# Side-chain changes in a minibinder against an Actinomyces response regulatory domain

The surface this binder covers is a patch of aromatic and aliphatic side chains, presented by helices and neighboring loops and bordered by charged residues. It belongs to a response regulatory domain-containing protein from Actinomyces.

Target sequence: MTSAPESDSVELLVFSDDSDTRQQVIEAVGRRPDKGLPRVTWFECATAEAVRLALKENPNRFAALVFDSEVKKFGGMGLAHELLTEMDSRPAVVMLTARPQDGWLSAWAHADAVVSRPLDPVAVAHAVAQAMRKQLAK

Starting minibinder, 87 residues: SLAELRALLFPFMTAFMAVKYKLIKEGKVDEDLDPFKTFRNPTPEKVEELVKILKEGIKEVFSPDDPKVIELYKQSEKLLKYLKENQ

In silico complex, binder last:
Amino acid sequence: MTSAPESDSVELLVFSDDSDTRQQVIEAVGRRPDKGLPRVTWFECATAEAVRLALKENPNRFAALVFDSEVKKFGGMGLAHELLTEMDSRPAVVMLTARPQDGWLSAWAHADAVVSRPLDPVAVAHAVAQAMRKQLAK
Amino acid sequence: SLAELRALLFPFMTAFMAVKYKLIKEGKVDEDLDPFKTFRNPTPEKVEELVKILKEGIKEVFSPDDPKVIELYKQSEKLLKYLKENQ
């Protein structure tokens, strides 16, 4: 590493098999999700296995996880619940849902923040900020 | 009531996913088996079909007294009884 990241920089994970969804989240958050929070960088995963491997390698790597519930094969609801049972301390999770009515599934998965589609950039940034505050307060 | 249904559904969902995950790891069930359509709108027939899909893999992978299997069948029976009585 030719230089260290800034002292207020943290890494976030975004999991979706749809690259446009990942880009929408990244663009919505920008450099910081809110004043008083660190700058963010992103690790993108297209599959649940990529998420599992990243967390197994370093469980403390991420200041928040953003999961798309609509991922085909193994989606964000199931993965968030799995990680809750598999990890001593699961990072805070923002759940992206298909519909507002999916809130009870997000509760089952113990999501720390929820955004239903369509993904409003202000709502996404707010939810990411909420999840990061929960995670950093641990 | 909806509250009663969810109180039965949450433990079933948890038990189902725990068994499914193990069976996926062992190559006995397809990762793209999607139970969430049934979880959103459960019927006795759909719940029975979900459990049936896992049964062959369960016989091959789990001991008969495995706590995860016992829990799945217990919670499926409770949920099915409620659904059949409230059709």
């Amino acid at each position: 590493m030719t230089s260290a990241p800034e002292s207020d920089s943290v890494e976030l994970l975004v999991f979706s098999d749809d690259s446009d969804t990942r880009q929408q989240v990244i663009e919505a958050v920008g450099r910081r999700p809110d004043k008083g929070l660190p700058r963010v960088t992103w690790f993108e995963c297209a599959t649940a296995e990529a998420v599992r491997l990243a967390l197994k390698e370093n469980p403390n790597r991420f200041a928040a996880l953003v999961f798309d519930s609509e991922v085909k094969k193994f989606g964000g609801m199931g993965l968030a619940h799995e990680l809750l049972t598999e990890m001593d301390s699961r990072p805070a999770v923002v759940m992206l849902t298909a519909r507002p009515q999916d809130g009870w599934l997000s509760a089952w998965a113990h999501a720390d923040a929820v955004v239903s589609r369509p993904l409003d950039p202000v709502a996404v940034a707010h939810a990411v900020a909420q999840a990061m505050r929960k995670q950093l307060a641990k | 009531s909806l509250a009663e249904l969810r109180a039965l559904l949450f433990p079933f969902m948890t038990a189902f996913m725990a068994v499914k995950y193990k069976l996926i790891k062992e190559g006995k069930v397809d990762e793209d088996l999607d139970p969430f359509k049934t979880f959103r709108n459960p019927t006795p027939e759909k719940v029975e079909e979900l459990v049936k899909i896992l049964k062959e893999g369960i016989k091959e992978v789990f001991s008969p007294d495995d706590p995860k299997v016992i829990e799945l069948y217990k919670q499926s029976e409770k949920l099915l009884k409620y659904l059949k009585e409230n059709q």

All structures and binding outcomes here are computed predictions, and none comes from an experiment.

In the starting model, the binder's first helix runs past target W104 and W108 toward H81, E82 and F74. A binder loop passes target K73, and the second helix meets M77, G78, D102, L105 and W108. Each round makes one change to the incumbent, the best design so far, and is judged against it.

## Round 1: E31D

E31D is predicted to be neutral. In the binder's loop, glutamate rests against target K73, whereas the shorter aspartate forms a salt bridge with target R52. One interaction seems to stand in for the other, and E31 stays.

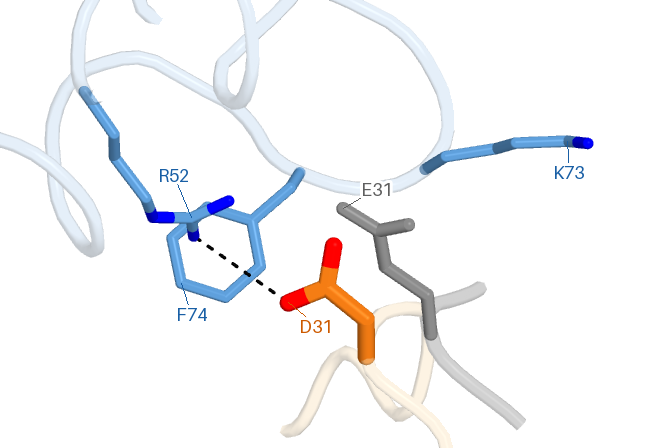
E31D with target R52, K73 and F74; close-ups show the old side chain in gray, the new in orange and target residues in blue. Dashes in these pictures mark polar contacts in a single prediction; some don't hold up in repeat predictions, and the text doesn't count them.

## Round 2: M17Q

Predicted binding is essentially unchanged by M17Q in the first helix. Glutamine is polar but about as long as methionine, and it still lies against target W108. Binder M13 gains contact with target L105 while binder I24 loses target F74. The incumbent keeps M17.

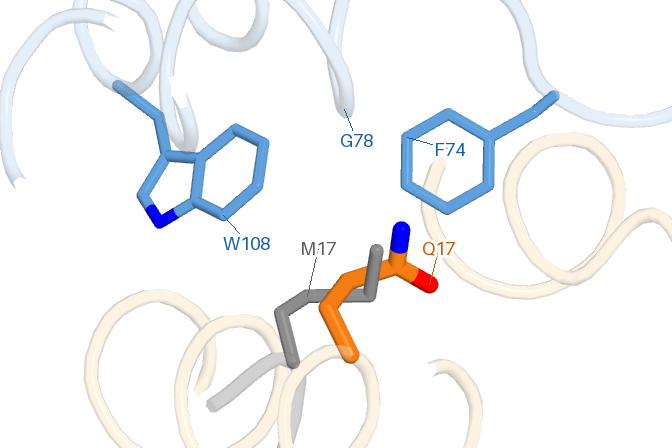
M17Q beside target F74, G78 and W108.

## Round 3: K20F

K20F is predicted to improve binding and is carried forward. Neither lysine nor phenylalanine holds a consistent target contact from this first-helix position, so the contacts do not explain the gain.

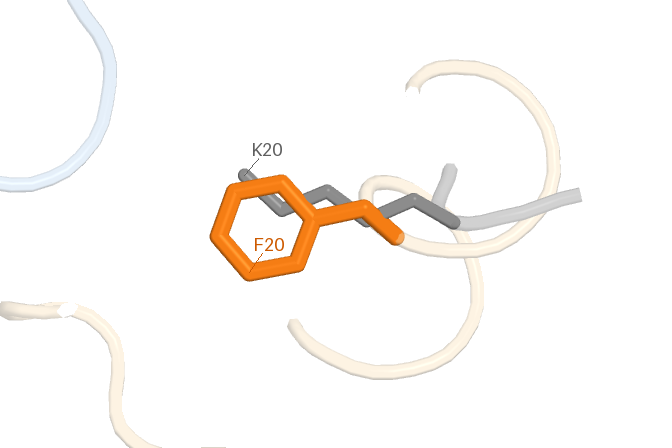
K20F, with no target residue near enough to be drawn.

## Round 4: F36Y

F36Y is predicted to be strongly deleterious. From the second helix, phenylalanine sits against target M77, G78, L105 and W108. Tyrosine loses L105, and binder M17 and I24 lose target F74. The added hydroxyl may be hard to accommodate in this largely nonpolar site, and F36 remains.

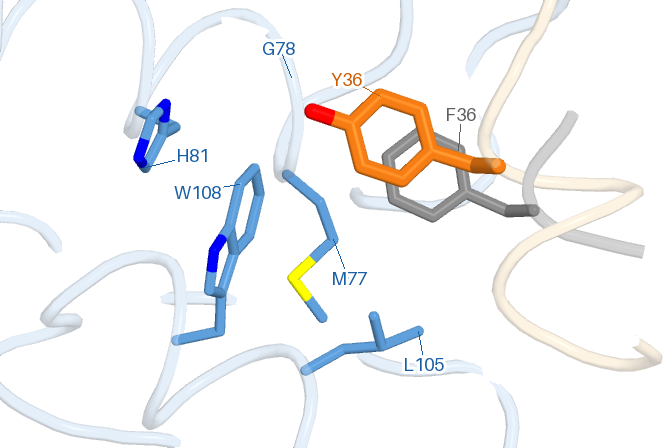
F36Y among target M77, G78, H81, L105 and W108.

## Round 5: T14V

The change T14V is predicted to impair binding and is dropped. This first-helix threonine hydrogen-bonds to target H81 and W108, while valine only grazes W108. Valine has nearly the same shape with a methyl in place of the hydroxyl, so the lost hydrogen bonds are the likely cost.

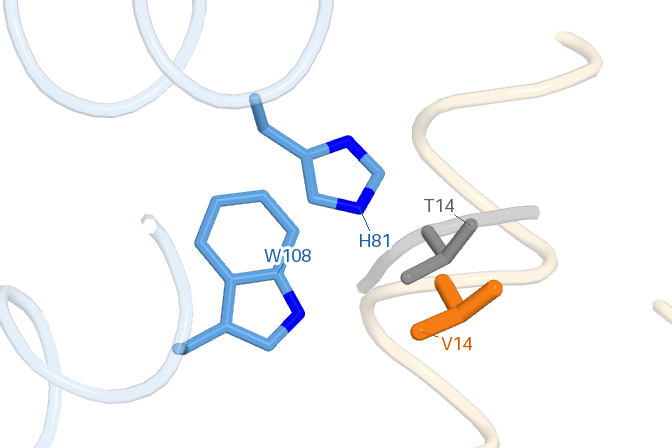
T14V next to target H81 and W108.

## Round 6: F10L

F10L is predicted to be beneficial and joins K20F in the incumbent. Both side chains reach target W104 and W108 from the first helix. Elsewhere, binder Y21 replaces T14 in packing against target H81, and binder M17 loses target F74. The smaller leucine may let the helix settle differently, though the contacts give no clear cause.

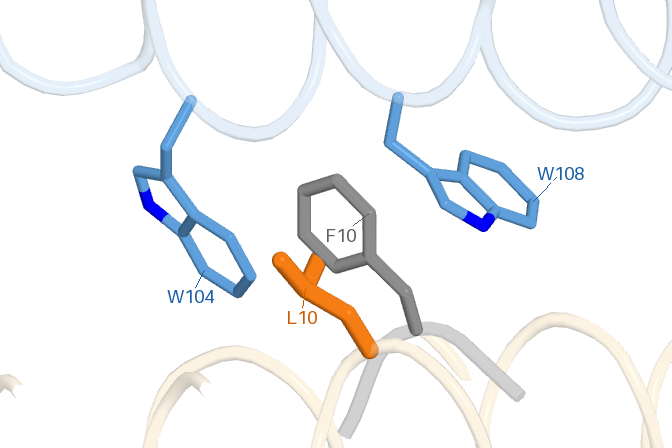
F10L with target W104 and W108.

## Round 7: M13V

Binding is predicted to suffer with M13V, so M13 stays. Valine keeps methionine's contacts with target W104 and W108, but binder R40 loses target L105. A short, beta-branched residue probably covers the rings less fully, and it is also less suited to a helix.

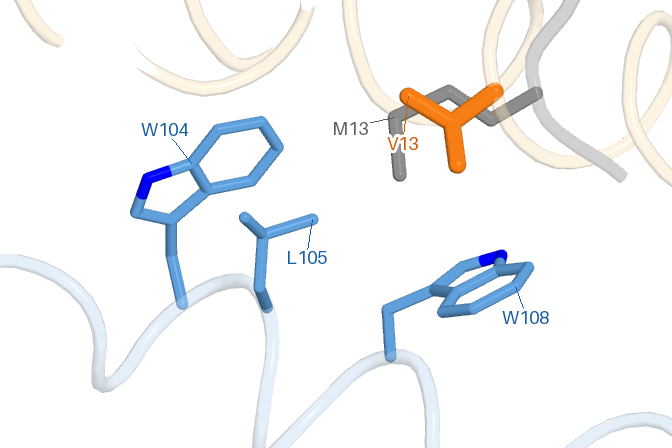
M13V near target W104, L105 and W108.

## Round 8: R6E

R6E is predicted to impair binding severely and is discarded. Near the start of the first helix, arginine lies against target W104, which glutamate hardly reaches. An electron-rich indole ring generally favors a long cationic neighbor over a carboxylate, which may account for the loss.

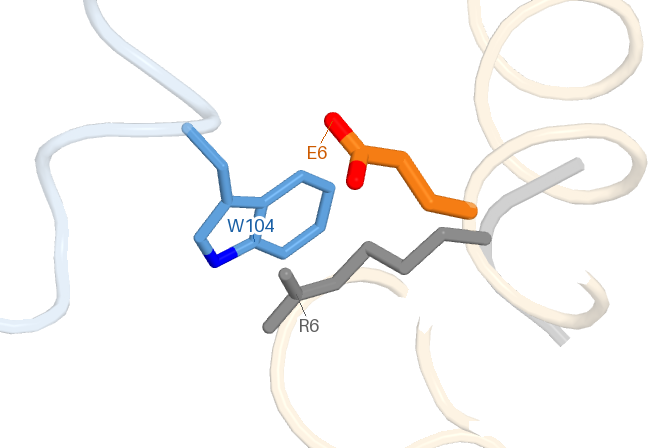
R6E alongside target W104.

## Round 9: Y21N

Y21N makes little difference to predicted binding. Late in the first helix, tyrosine touches target F74, H81 and E82, with hydrogen bonds to H81 and the backbone of G78 and E82. Asparagine keeps only F74, while binder M13 gains target L105. Tyrosine stays, but its network may be worth less than it looks.

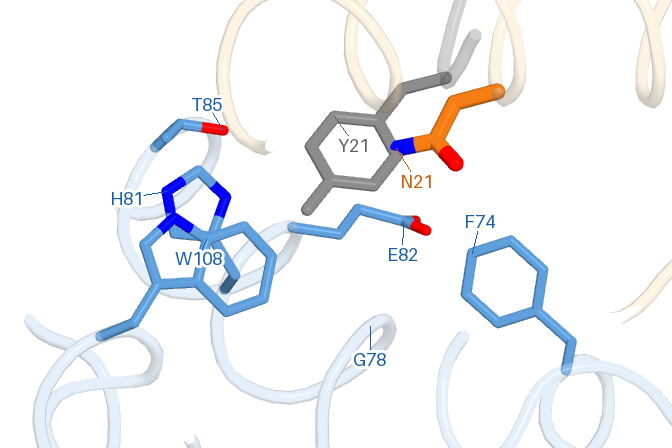
Y21N with target F74, G78, H81, E82, T85 and W108.

## Round 10: Y21F

At the same position, Y21F is predicted to be deleterious and is not kept. Phenylalanine touches target F74, G78 and E82 without tyrosine's hydrogen bonds, and binder M17 regains F74. Given the asparagine result, a bulky ring may be acceptable here only when polar bonds compensate for it.

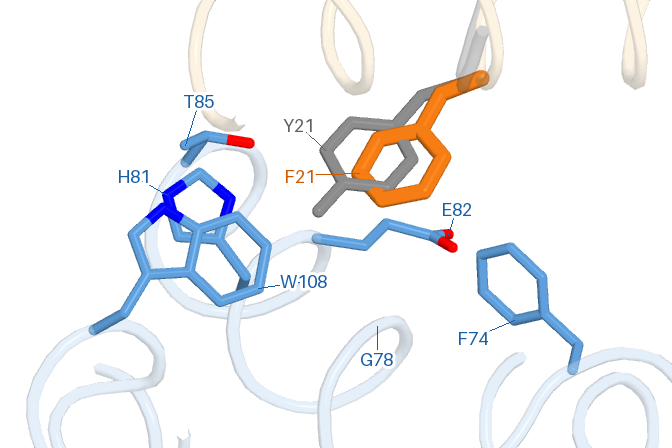
Y21F amid target F74, G78, H81, E82, T85 and W108.

## Round 11: K25D

A large loss of binding is predicted for K25D. This first-helix lysine forms a salt bridge with target E86, whereas aspartate finds no lasting partner. Reversing the charge removes that pairing and probably adds repulsion. Binder M13 picks up target L105, but K25 is retained.

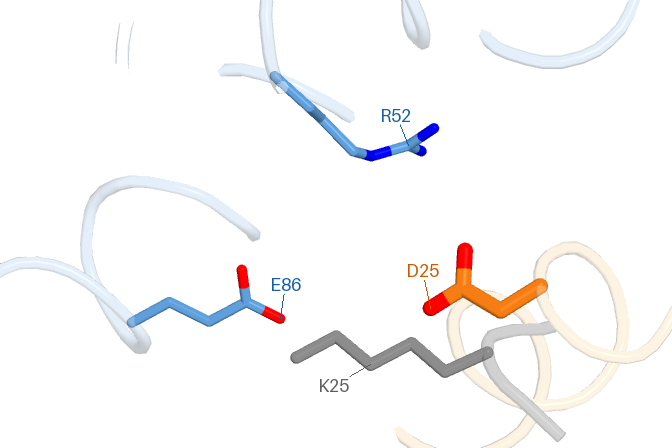
K25D near target R52 and E86.

## Round 12: M13A

M13A is predicted to be highly deleterious and is set aside. Methionine spans target W104 and W108; with alanine, the binder cannot be placed reliably, so there are no new contacts to interpret. Together with M13V, this suggests that the position needs a long side chain.

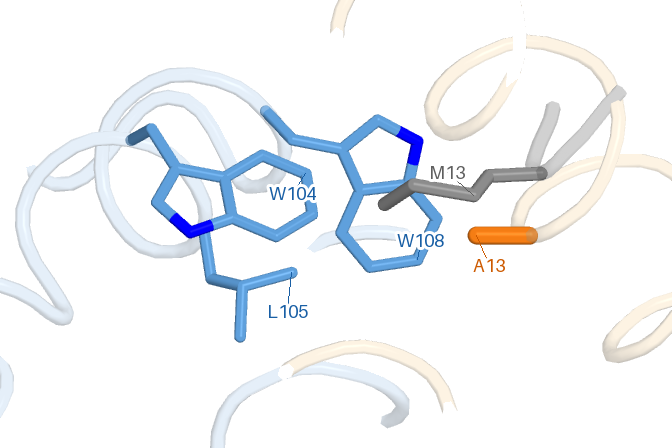
M13A with target W104, L105 and W108.

## Round 13: Y21K

Y21K is predicted to weaken binding, leaving the incumbent as it is. Lysine gives up tyrosine's hydrogen bonds, still touches target F74 and E82, and forms salt bridges with E82 and E86. However, it approaches the positive target R52, and binder K25 loses its own bridge to E86. The lysines may be competing, at a cost that added contacts from binder T14, M17 and E31 do not offset.

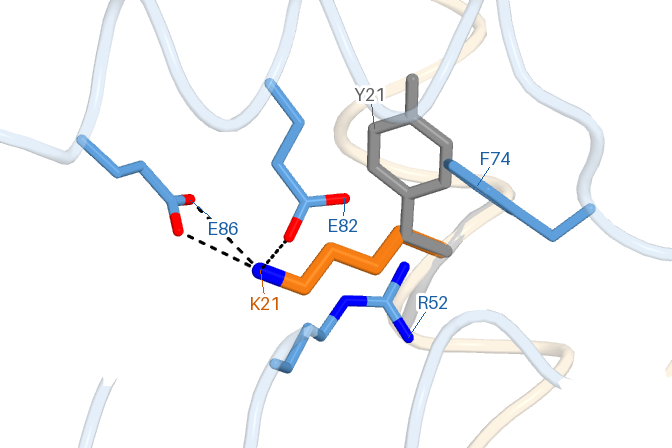
Y21K, with the old binder laid onto the new pose, near target R52, F74, E82 and E86.

## Round 14: F36V

The prediction for F36V is neutral, and F36 stays. Valine keeps target M77, L105 and W108 but loses G78. Around target F74, binder M17 and F20 take over from Y21 and I24, while binder E31 nears the like-charged target E49. The rearrangement may compensate for the smaller side chain.

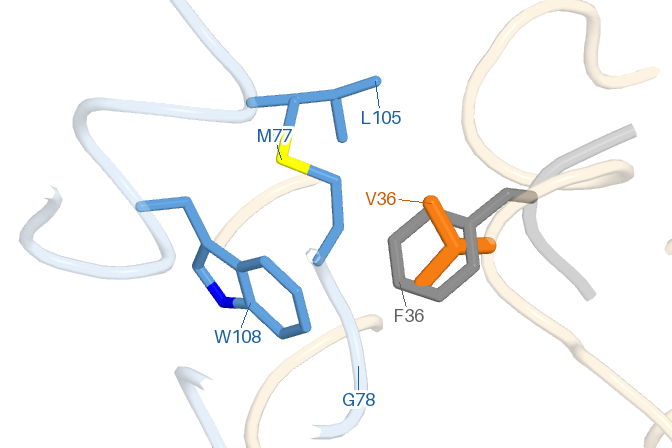
F36V among target M77, G78, L105 and W108.

## Round 15: Y21V

Y21V is predicted to improve binding and enters the incumbent with F10L and K20F. Valine gives up target H81 and the hydrogen bonds but still meets F74 and E82. Binder M17 and F20 now reach target F74 too, although binder K25 comes near the positive target R52. A compact nonpolar residue plausibly lets its neighbors close around F74 in a way the other residues tried here do not.

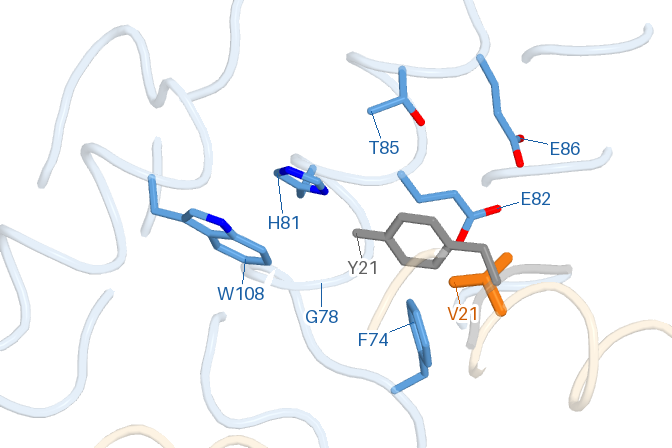
Y21V with target F74, G78, H81, E82, T85, E86 and W108.

## Round 16: F20L

F20L is predicted to impair binding sharply, so F20 is kept. Phenylalanine now rests against target F74, while leucine has no persistent contact. Losing the aromatic pairing seems to outweigh binder M13 gaining target L105 and binder K25 moving clear of target R52.

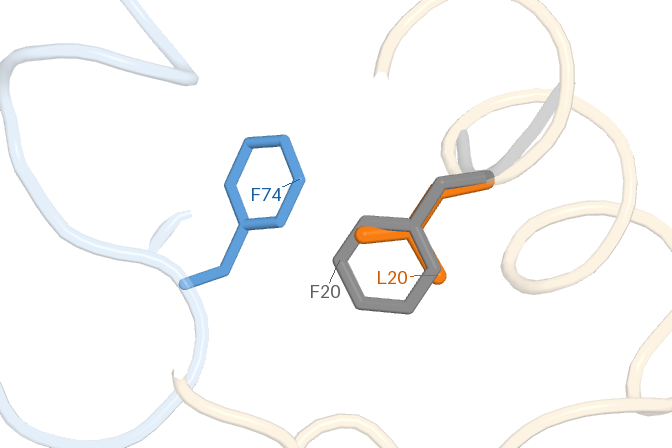
F20L beside target F74.

## Round 17: L9E

With L9E, predicted binding is much poorer, and L9 stays. Both side chains touch target W104 from the first helix. Binder M13 even gains target L105, and binder D32 forms a salt bridge with target K73. The penalty may come from stripping water from a carboxylate beside the indole, a place better suited to leucine.

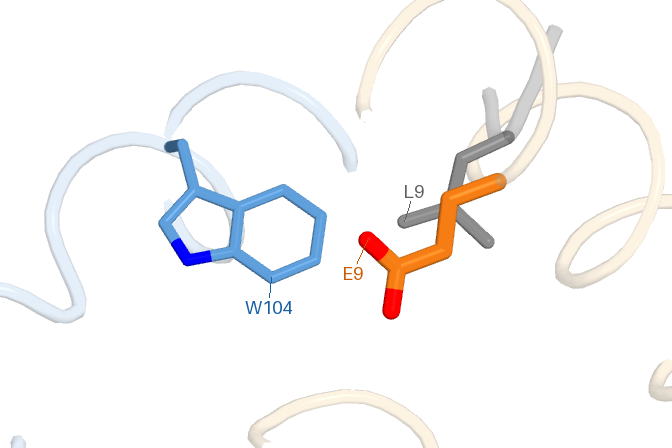
L9E next to target W104.

## Round 18: F36L

F36L is predicted to be strongly deleterious and is rejected. The binder shifts, and leucine meets target F74, W104 and L105 in place of phenylalanine's M77, G78, L105 and W108. Binder R6, L9 and L10 all leave W104, while new contacts form around target F74, G75 and G78. Hydrophobicity alone apparently does not hold the original orientation.

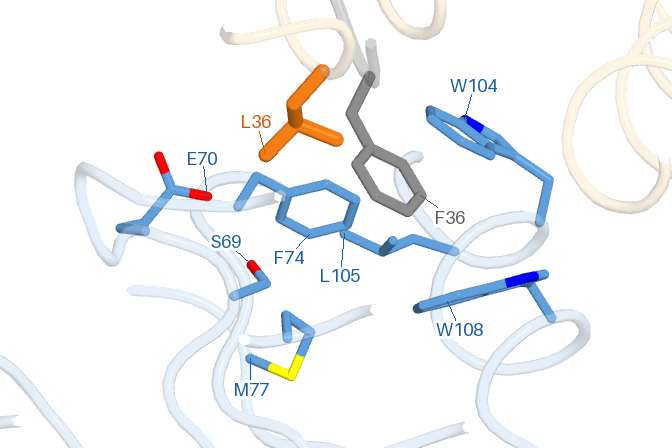
F36L with target S69, E70, F74, M77, W104, L105 and W108.

## Round 19: F36V

On the present incumbent, F36V is predicted to impair binding greatly, and F36 is retained. The binder moves, leaving valine outside phenylalanine's site and touching only target F74. Binder R6 and L9 lose target W104, and T14 loses its hydrogen bond to target W108, despite new contacts elsewhere. The same change is neutral in round 14, where the background differs only in having Y21. Tyrosine there may help hold the binder in place when position 36 shrinks.

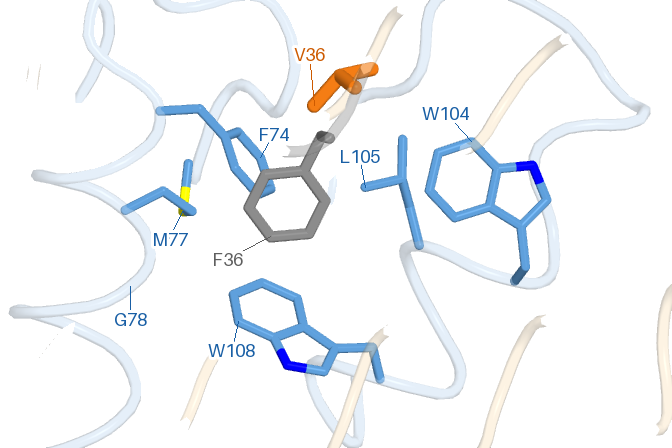
F36V near target F74, M77, G78, W104, L105 and W108.

## The resulting design and the target's preferences

The best design carries F10L, K20F and Y21V. It is predicted to bind far better than the start, and its interface is modelled with confidence.

Final sequence: SLAELRALLLPFMTAFMAVFVKLIKEGKVDEDLDPFKTFRNPTPEKVEELVKILKEGIKEVFSPDDPKVIELYKQSEKLLKYLKENQ

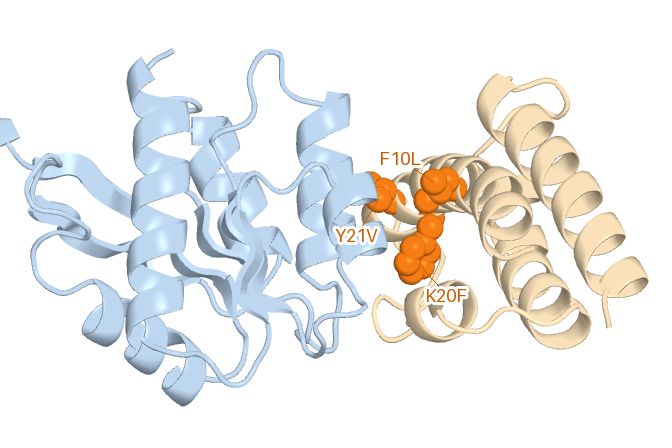
The final complex, with the target pale blue, the binder pale orange and the side chains changed by F10L, K20F and Y21V as orange spheres.

The predictions favor thorough coverage of target W104 and W108. On the binder, that means arginine at 6, leucines at 9 and 10, a long methionine at 13, and threonine at 14 for its hydrogen bond to W108. Position 17 tolerates glutamine in the one background tried.

Around target F74, they favor an aromatic ring at binder position 20 and a compact valine at 21, flanked by M17 and I24. Phenylalanine at binder position 36 is the dependable choice against target M77, G78, L105 and W108.

At the charged rim, binder K25 pairs with target E82 and E86. Binder R40 pairs with target E70 and D102, though no round tests it, and binder position 31 accepts either acidic residue.

The predictions argue against acidic residues at binder positions 6, 9 and 25, short side chains at 13, losing the hydroxyl at 14, leucine at 20, phenylalanine or lysine at 21, and tyrosine or leucine at 36. They also disfavor valine at both 21 and 36, even though each is acceptable alone.